User: The target is a flavin reductase from Microvirga: MTTTDDFKKAMRHLAGGVAIIATEHEGRRAGLAATAVCSVSADPPTLLVCINSGASAHEPIRASGCFSVNLLASGQDSIARCFSGETGLKGEERFTVGKWAPLVTGAPVLQGALVSFDCRVTEITRMGTHSVFFGAVAGIASRSTTRPLIYAHGTYGTFSPEGAGLWW
The starting binder is a nanobody, numbered sequentially along its chain: QVQLVQSGGGLVQAGGSLRLSCAASVRDKEINIMGWYRQAPGKQRELVADIYAGGYPYYADSGKGRFTISRDNAKNTVYLQMNRLKPEDTAVYYCHARLGGPRRITAWGQGTQVTVSS

Predicted complex (target, then binder):
């Protein structure tokens, strides 16, 4: 019998790029840190994100119909900690960390992220504790010259290529 | 600069049906979301249903299984078919539309009364 605790322990081995999912609804911004981001299609450009139904950003994303996916670069773990709730900042207060501006949809886009995808919601599927938000990518902004921030084993790290030579 | 004109509504017996319609007066603009909220006396405005430009609906629990939202993108019009109406569905129904651009303009219709008698 697989328990919730067994599942959570096993999932800590799934290394993921760290993203901030952000939206704006009725003049208020909301966002959360997430690793559950997946490419769905290149034509048309589509991704998905999985968001806990109890997260404060869930309803604003549903209602606004837009969200950004801001993949963080190495060195941006302070932004991840803020949007995961570790700093105690909530709602609009979180957006004092980082610099944010809209791109295409009106969702706040993190300036200086590794890459940002600005998305329109196309479909939402409810699944257990989470909802899957499908997003049509309406705009992309990228920095393209640095390493991704990675989350695995309960901690933040960075990508280092295998066999990068003199890794001693 | 989006005007929404609602039609439909009125008085109906419990178990009956009504169809609400809402037309948007935009040209050359993409409307990302259209849908309905409702507000009963003494209650806060609550979601009934939204529909995204691709035709995918999102329903609040209160009308799920009884209400159907649909959208005609060519006419910028959204429809709410309400079946098996109950007295607790009595409220003012407001349509809304949200444009998909960076300014994210939201417009609301004037509201239409739906009254369900027992």
């Amino acid at each position: 019998m697989t328990t919730t605790d067994d599942f959570k322990k096993a999932m800590r081995h799934l290394a993921g790029g760290v993203a901030i999912i952000a939206t704006e609804h009725e003049g208020r911004r909301a966002g959360l840190a997430a690793t559950a981001v997946c490419s769905v299609s290149a034509d048309p450009p589509t991704l998905l994100v999985c968001i806990n139904s109890g997260a404060s950003a869930h309803e604003p994303i549903r209602a606004s119909g837009c969200f950004s996916v801001n993949l963080l670069a190495s060195g941006q773990d302070s932004i991840a900690r803020c949007f995961s709730g570790e700093t105690g900042l909530k709602g609009e207060e979180r957006f004092t960390v980082g610099k944010w501006a809209p791109l295409v949809t009106g969702a706040p886009v993190l300036q200086g992220a590794l890459v940002s995808f600005d998305c329109r919601v196309t479909e939402i599927t409810r699944m257990g504790t989470h909802s899957v938000f499908f997003g049509a990518v309406a705009g992309i902004a990228s920095r393209s010259t640095t390493r991704p921030l990675i989350y695995a084993h309960g901690t933040y790290g960075t990508f280092s290529p295998e066999g990068a030579g003199l890794w001693w | 600069q989006v005007q929404l004109v609602q039609s439909g509504g009125g008085l109906v017996q419990a178990g009956g049906s009504l169809r609400l319609s809402c037309a948007a007066s935009v040209r050359d603009k993409e409307i990302n979301i259209m849908g309905w909220y409702r507000q009963a006396p003494g209650k806060q405005r609550e979601l009934v249903a939204d529909i995204y430009a691709g035709g995918y609906p999102y329903y609040a629990d209160s009308g799920k299984g009884r209400f159907t939202i649909s959208r005609d993108n060519a006419k910028n019009t959204v429809y709410l078919q309400m079946n098996r109406l109950k007295p607790e569905d009595t409220a003012v129904y407001y349509c809304h539309a949200r444009l998909g651009g960076p300014r994210r303009i939201t417009a609301w219709g004037q509201g239409t009364q739906v009254t369900v008698s027992s």
Where do they meet?

Reply: The site spans the target's helical Arg62 to Ser64, the adjoining Gly65, a strand from Arg120 to Arg126, and stretches at Glu24 to Glu26 and Pro102 to Gly106. All structures here are computed, and every verdict on binding is a prediction from the modelled interface, not a measurement. Each candidate is built on and compared with the reference, the best design up to that point.

User: What does p.Tyr52Gln do in CDR2?

Reply: It makes binding far less likely, by the model. Binder Tyr52 hydrogen-bonds to the target's Arg62 backbone and rests against Val121 and Ile124. Glutamine probably cannot replace that broad ring, though the candidate has no reliable pose to inspect.

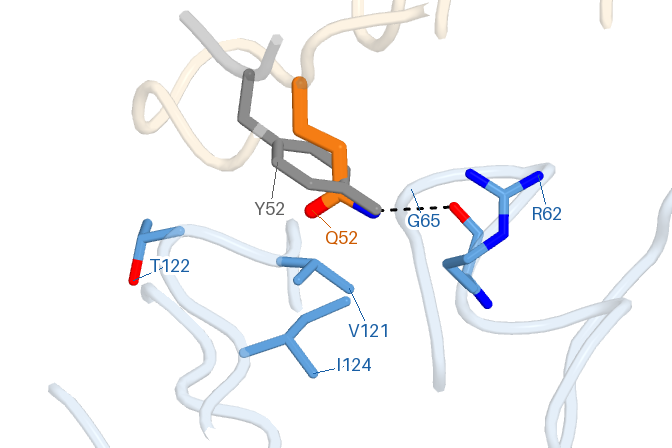
Mutation p.Tyr52Gln near target Arg62, Val121 and Ile124, with the old side chain gray, the new one orange and target residues blue. Here and below, any dashes link polar atoms that lie close in one sampled model; a bond that most other predictions lack is treated as absent in the text.

User: And p.Ile33Tyr + p.Arg98Phe?

Reply: Predicted binding becomes far less likely. In the reference, CDR1's Ile33 lies against target Ser64 and Gly65, while CDR3's Arg98 touches Ser64 and hydrogen-bonds to His25. Two rings might crowd this spot, but the placement is too uncertain to tell.

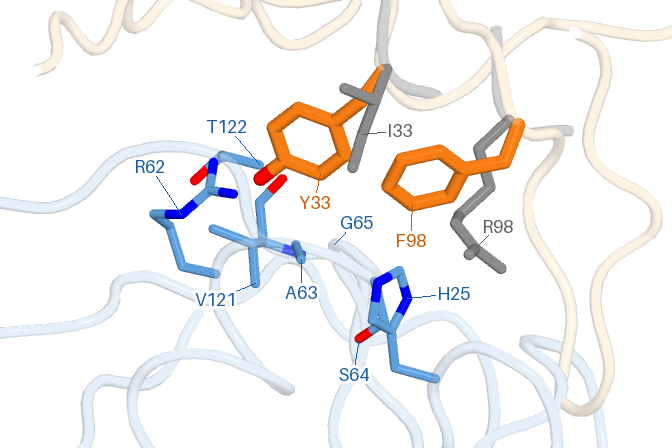
Mutations p.Ile33Tyr + p.Arg98Phe, laid onto the earlier pose, near target His25, Ser64 and Gly65.

User: What about p.Gly54Asn + p.Ile105Lys?

Reply: This candidate is more likely to bind, by the model, and becomes the reference. Neither original residue has a steady contact, nor does CDR3's new Lys105. In CDR2, Asn54 meets target Thr122 and hydrogen-bonds to its backbone, plausibly helping, though its effect is not isolated. Binder Tyr56 and Arg98 also gain backbone bonds, while Tyr37 and Asp61 lose their links to target arginines.

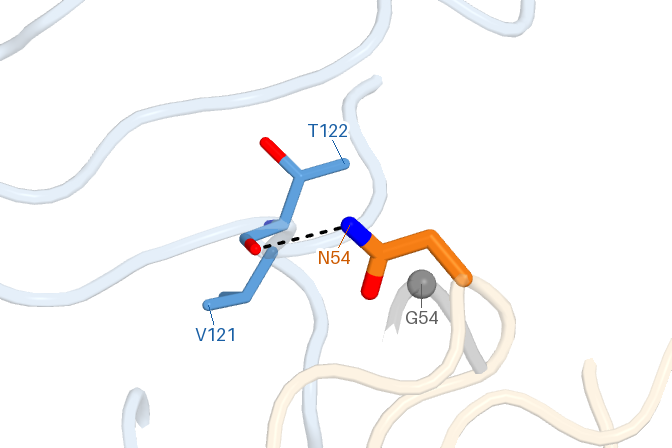
Mutation p.Gly54Asn beside target Val121 and Thr122.

User: How does p.Gly100Phe fare?

Reply: The model rates it more likely to bind, so it is carried forward. This CDR3 glycine only grazes target Val104 and Thr105, whereas phenylalanine lies against both and Arg120, presumably covering their nonpolar parts. Binder Glu30 also gains a salt bridge to that arginine.

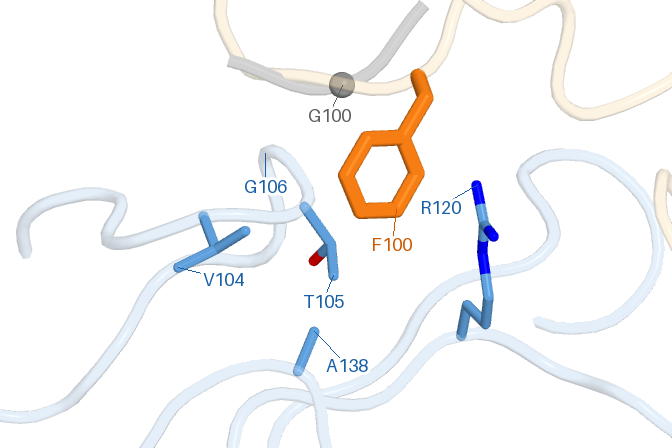
Mutation p.Gly100Phe among target Val104, Thr105 and Arg120.

User: And p.Asn32Thr + p.Phe100Tyr?

Reply: Binding is less likely, by the model, and the reference stands. CDR1's Asn32 hydrogen-bonds to the target's Ser64 backbone here, while threonine merely contacts Gly65. Tyr100 adds a bond to target Arg120 but leaves Val104, and binder Thr106 loses its bond to target Glu26. The new bond apparently does not repay these losses.

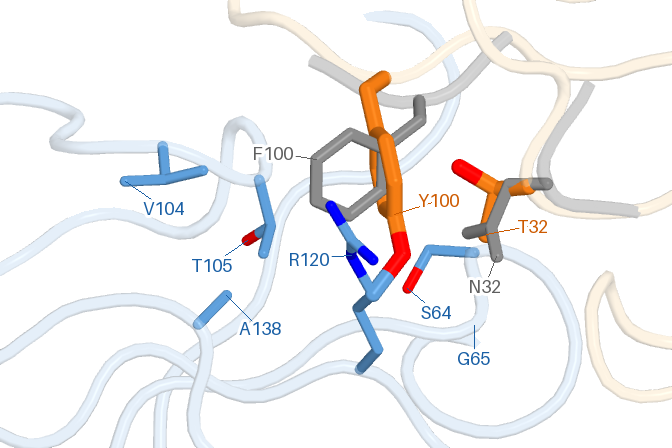
Mutations p.Asn32Thr + p.Phe100Tyr near target Ser64, Gly65, Val104 and Arg120.

User: What happens with p.Tyr56Ser + p.Arg103Gly?

Reply: The pair is predicted more likely to bind and becomes the reference. CDR2's Tyr56 lies along target Thr122 and Glu123, bonding to the Ile124 backbone; serine bonds to the Thr122 backbone instead. Binder Tyr58 and Tyr59 now reach target Arg126, although the like-charged binder Lys64 also approaches it. The smaller residue may let CDR2 settle closer. CDR3 position 103 has no steady contact either way, but could affect loop shape.

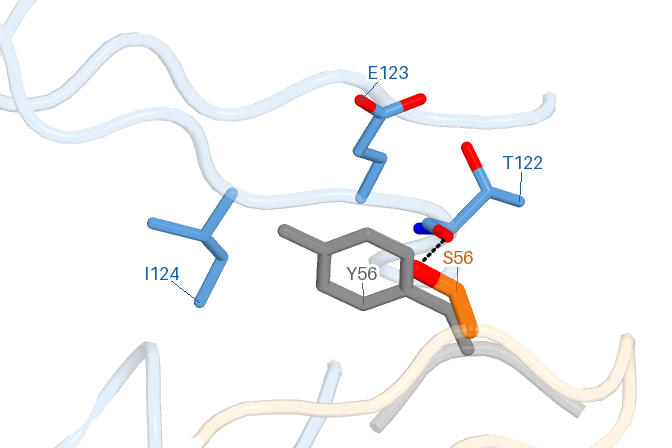
Mutation p.Tyr56Ser along target Thr122, Glu123 and Ile124.

User: What about p.Ile33Thr?

Reply: It is about as likely to bind, by the model, and is not kept. Isoleucine's contact with target Ser64 and Gly65 fades to a light brush with threonine, suggesting that it contributes little.

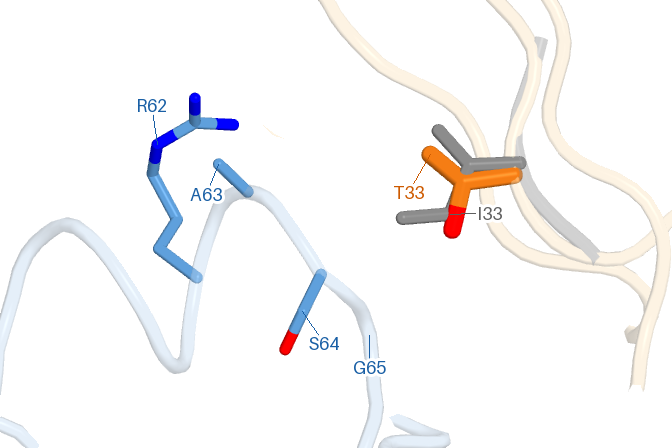
Mutation p.Ile33Thr beside target Ala63, Ser64 and Gly65.

User: And p.Ser56Tyr + p.Pro102Leu?

Reply: This one comes out less likely to bind in the model. Tyr56 regains its bond to the target's Ile124 backbone, but binder Tyr58 and Tyr59 leave Arg126, again suggesting that bulk holds CDR2 away. In CDR3, leucine still touches the target's own Pro102 but trades Gly106 for Val104, and removes proline's rigidity. Binder Thr106 also loses target Glu26.

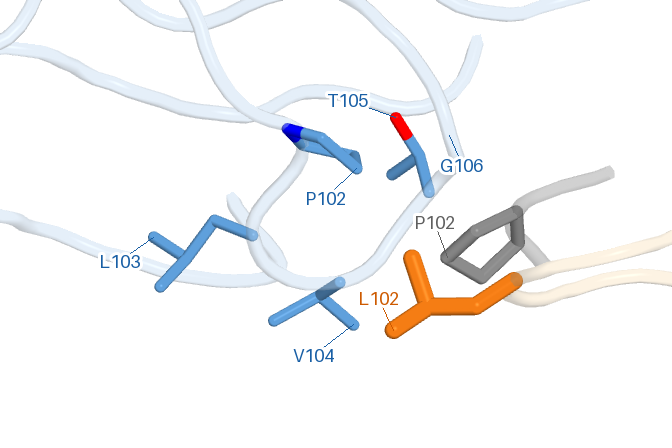
Mutation p.Pro102Leu near target Pro102, Val104 and Gly106.

User: How about p.Asp50Asn + p.Thr106His?

Reply: The modelled likelihood of binding falls. CDR2's Asp50 forms a salt bridge with target Arg62, which neutral asparagine reduces to a hydrogen bond. CDR3's Thr106 hydrogen-bonds to target Glu26, which histidine only leans against. Either change could be responsible.

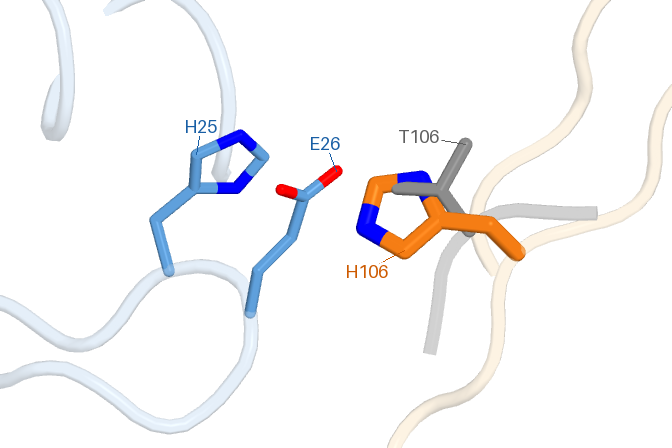
Mutation p.Thr106His beside target His25 and Glu26.

User: What does p.Ile33Thr + p.Tyr58Gln do?

Reply: It is less likely to bind, by the model. Thr33 again only skims the target and is neutral alone, which points to position 58 in CDR2. Tyrosine there spans target Arg62, Ile124 and Arg126, while glutamine keeps only Ile124. Binder Tyr59 and Asp61 lose their bonds to Arg126 too, so the ring probably steadies this end of the interface.

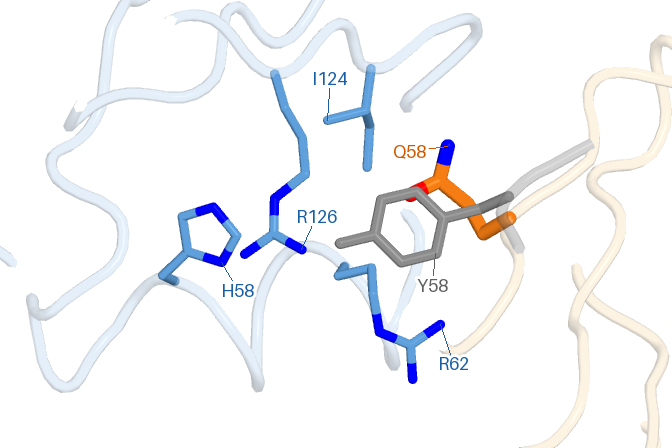
Mutation p.Tyr58Gln near target Arg62, Ile124 and Arg126.

User: And p.Ile33Arg + p.Phe100Trp?

Reply: The model finds binding far less likely. Arg33 leaves target Ser64 and Gly65 to bond with the Ala63 backbone. Trp100 keeps target Arg120 but exchanges Val104 and Thr105 for Gly65. Binder Gly101 gains a backbone bond, while Asn32 loses one. Both replacements may be too large for the original fit.

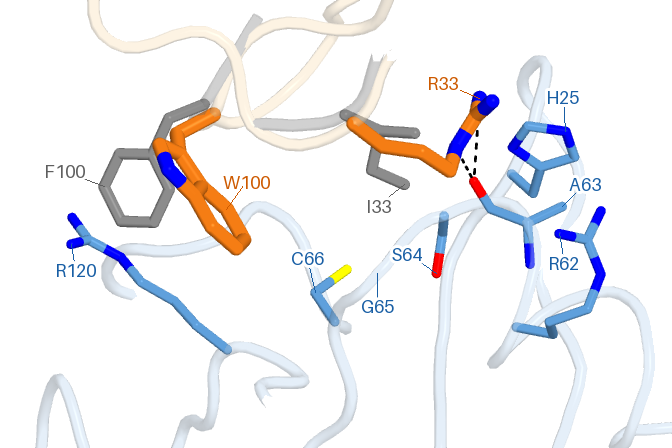
Mutations p.Ile33Arg + p.Phe100Trp near target Ala63, Gly65 and Arg120.

User: What about p.Glu30Asp + p.Phe100Ala?

Reply: These make predicted binding less likely. CDR1's Glu30 loses its salt bridge to target Arg120, probably because aspartate is a carbon shorter. Alanine gives up the ring's contacts with target Val104 and Thr105 and scarcely reaches Arg120. Their separate costs are unknown.

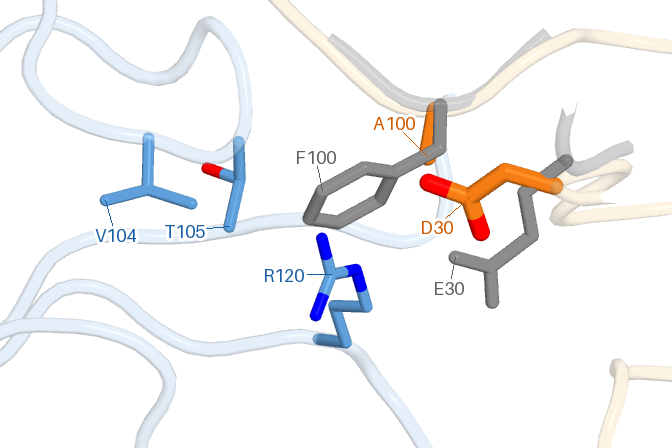
Mutations p.Glu30Asp + p.Phe100Ala near target Val104, Thr105 and Arg120.

User: And p.Phe100Tyr + p.Thr106Asn?

Reply: The candidate is far less likely to bind, by the model. Of phenylalanine's target partners, Tyr100 retains only Arg120, and Asn106 drops threonine's bond to Glu26. Binder Arg104 gains a salt bridge to target Glu24, apparently without compensating. Both Tyr100 candidates leave Val104, hinting that the hydroxyl displaces the ring.

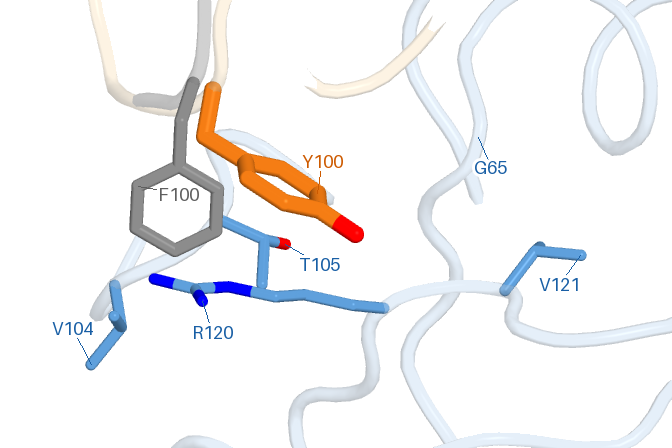
Mutation p.Phe100Tyr near target Val104, Thr105 and Arg120.

User: How does p.Asn32Phe + p.Gly101Glu fare?

Reply: Binding becomes much less likely in the model. Phe32 touches target Ser64 and Gly65 but cannot make asparagine's bond to the Gly65 backbone. In CDR3, Gly101 skims target Val104 to Gly106, while glutamate only grazes Arg120. The pose shifts, perhaps to accommodate the bulk, forming some new contacts but parting binder Glu30 from Arg120, and Tyr37 and Leu47 from Arg62.

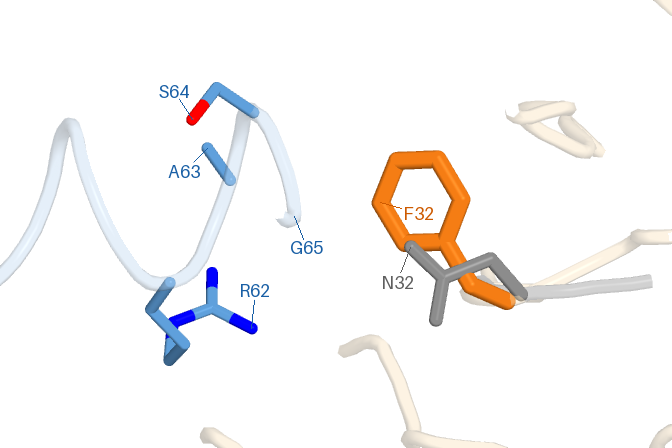
Mutation p.Asn32Phe near target Ser64 and Gly65, with the old binder laid onto the new pose.

User: What about p.Asp50Leu + p.Thr106Ser?

Reply: By the model, it is far less likely to bind. Leucine touches target Arg62 but cannot pair with its charge, and the binder's framework Tyr37 and Leu47 lose that arginine too. Ser106 keeps a hydroxyl yet loses the bond to target Glu26. The disruption around Arg62 is a plausible cause, though not isolated.

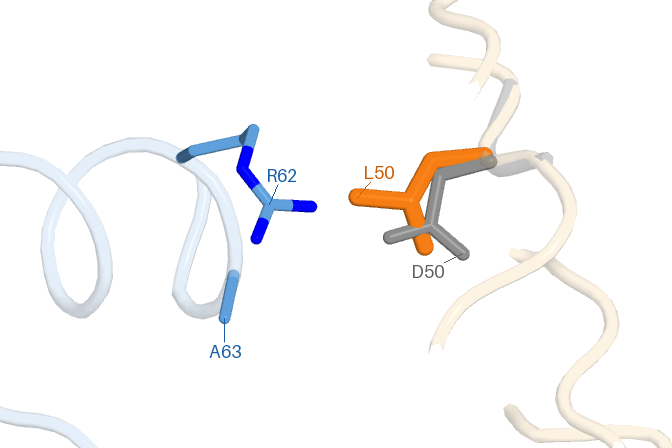
Mutation p.Asp50Leu beside target Arg62 and Ala63.

User: And p.Tyr52Arg?

Reply: The predicted chance of binding drops sharply. Tyr52 bonds to the target's Arg62 backbone and contacts Gly65, Val121 and Ile124. Arginine yields no dependable pose, so as with glutamine, the missing ring is only an inferred cause.

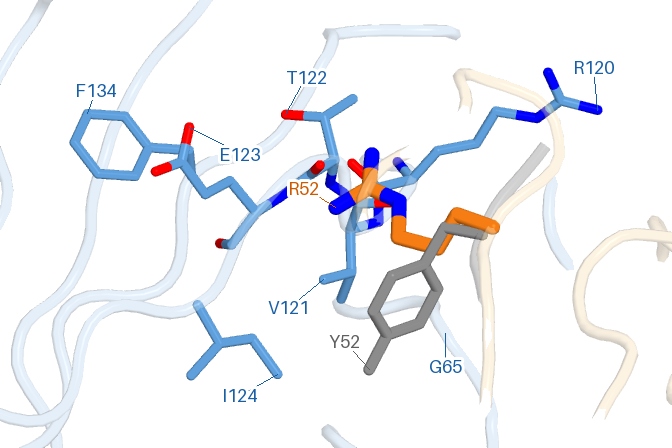
Mutation p.Tyr52Arg, laid onto the earlier pose, near target Gly65, Val121 and Ile124.

User: Which design is best overall?

Reply: The one carrying p.Gly54Asn + p.Tyr56Ser + p.Gly100Phe + p.Arg103Gly + p.Ile105Lys. It is far more likely to bind than the start, by the model, and its interface is predicted with confidence.
Its sequence is: QVQLVQSGGGLVQAGGSLRLSCAASVRDKEINIMGWYRQAPGKQRELVADIYANGSPYYADSGKGRFTISRDNAKNTVYLQMNRLKPEDTAVYYCHARLFGPGRKTAWGQGTQVTVSS

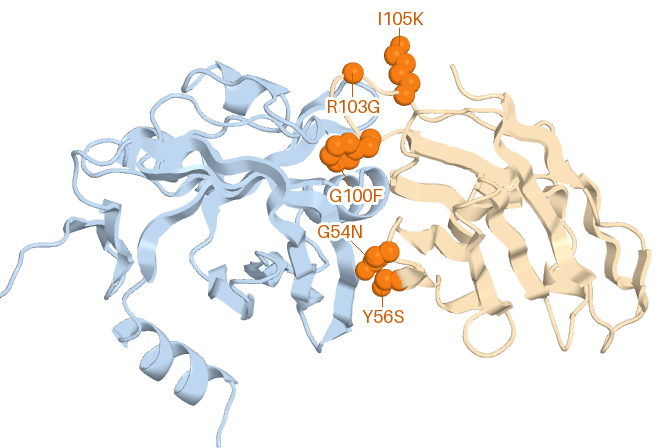
The final complex, with the target pale blue, the binder pale orange and side chains differing from the start as orange spheres.

User: What does this target want from a binder?

Reply: The predictions favor aromatic rings at three binder positions: Tyr52 against target Val121 and Ile124, Tyr58 across Arg62, Ile124 and Arg126, and Phe100 against Val104, Thr105 and Arg120. These have the clearest support.

Largely from paired mutations, they also favor acidic partners for the target's arginines, namely Asp50 for Arg62 and Glu30 for Arg120, and the final design pairs Asp61 with Arg126. Compact polar residues suit the exposed target backbone, with Asn32 at Gly65 and Asn54 and Ser56 at Thr122. Binder Thr106 bonds to target Glu26, and Arg98 to Glu24 and His25.

Binder position 33 tolerates threonine, but candidates with bulky residues at 32, 33 or 101 fare badly. The predictions also argue against replacing the three rings, even phenylalanine with another aromatic, and against removing the charge at 50.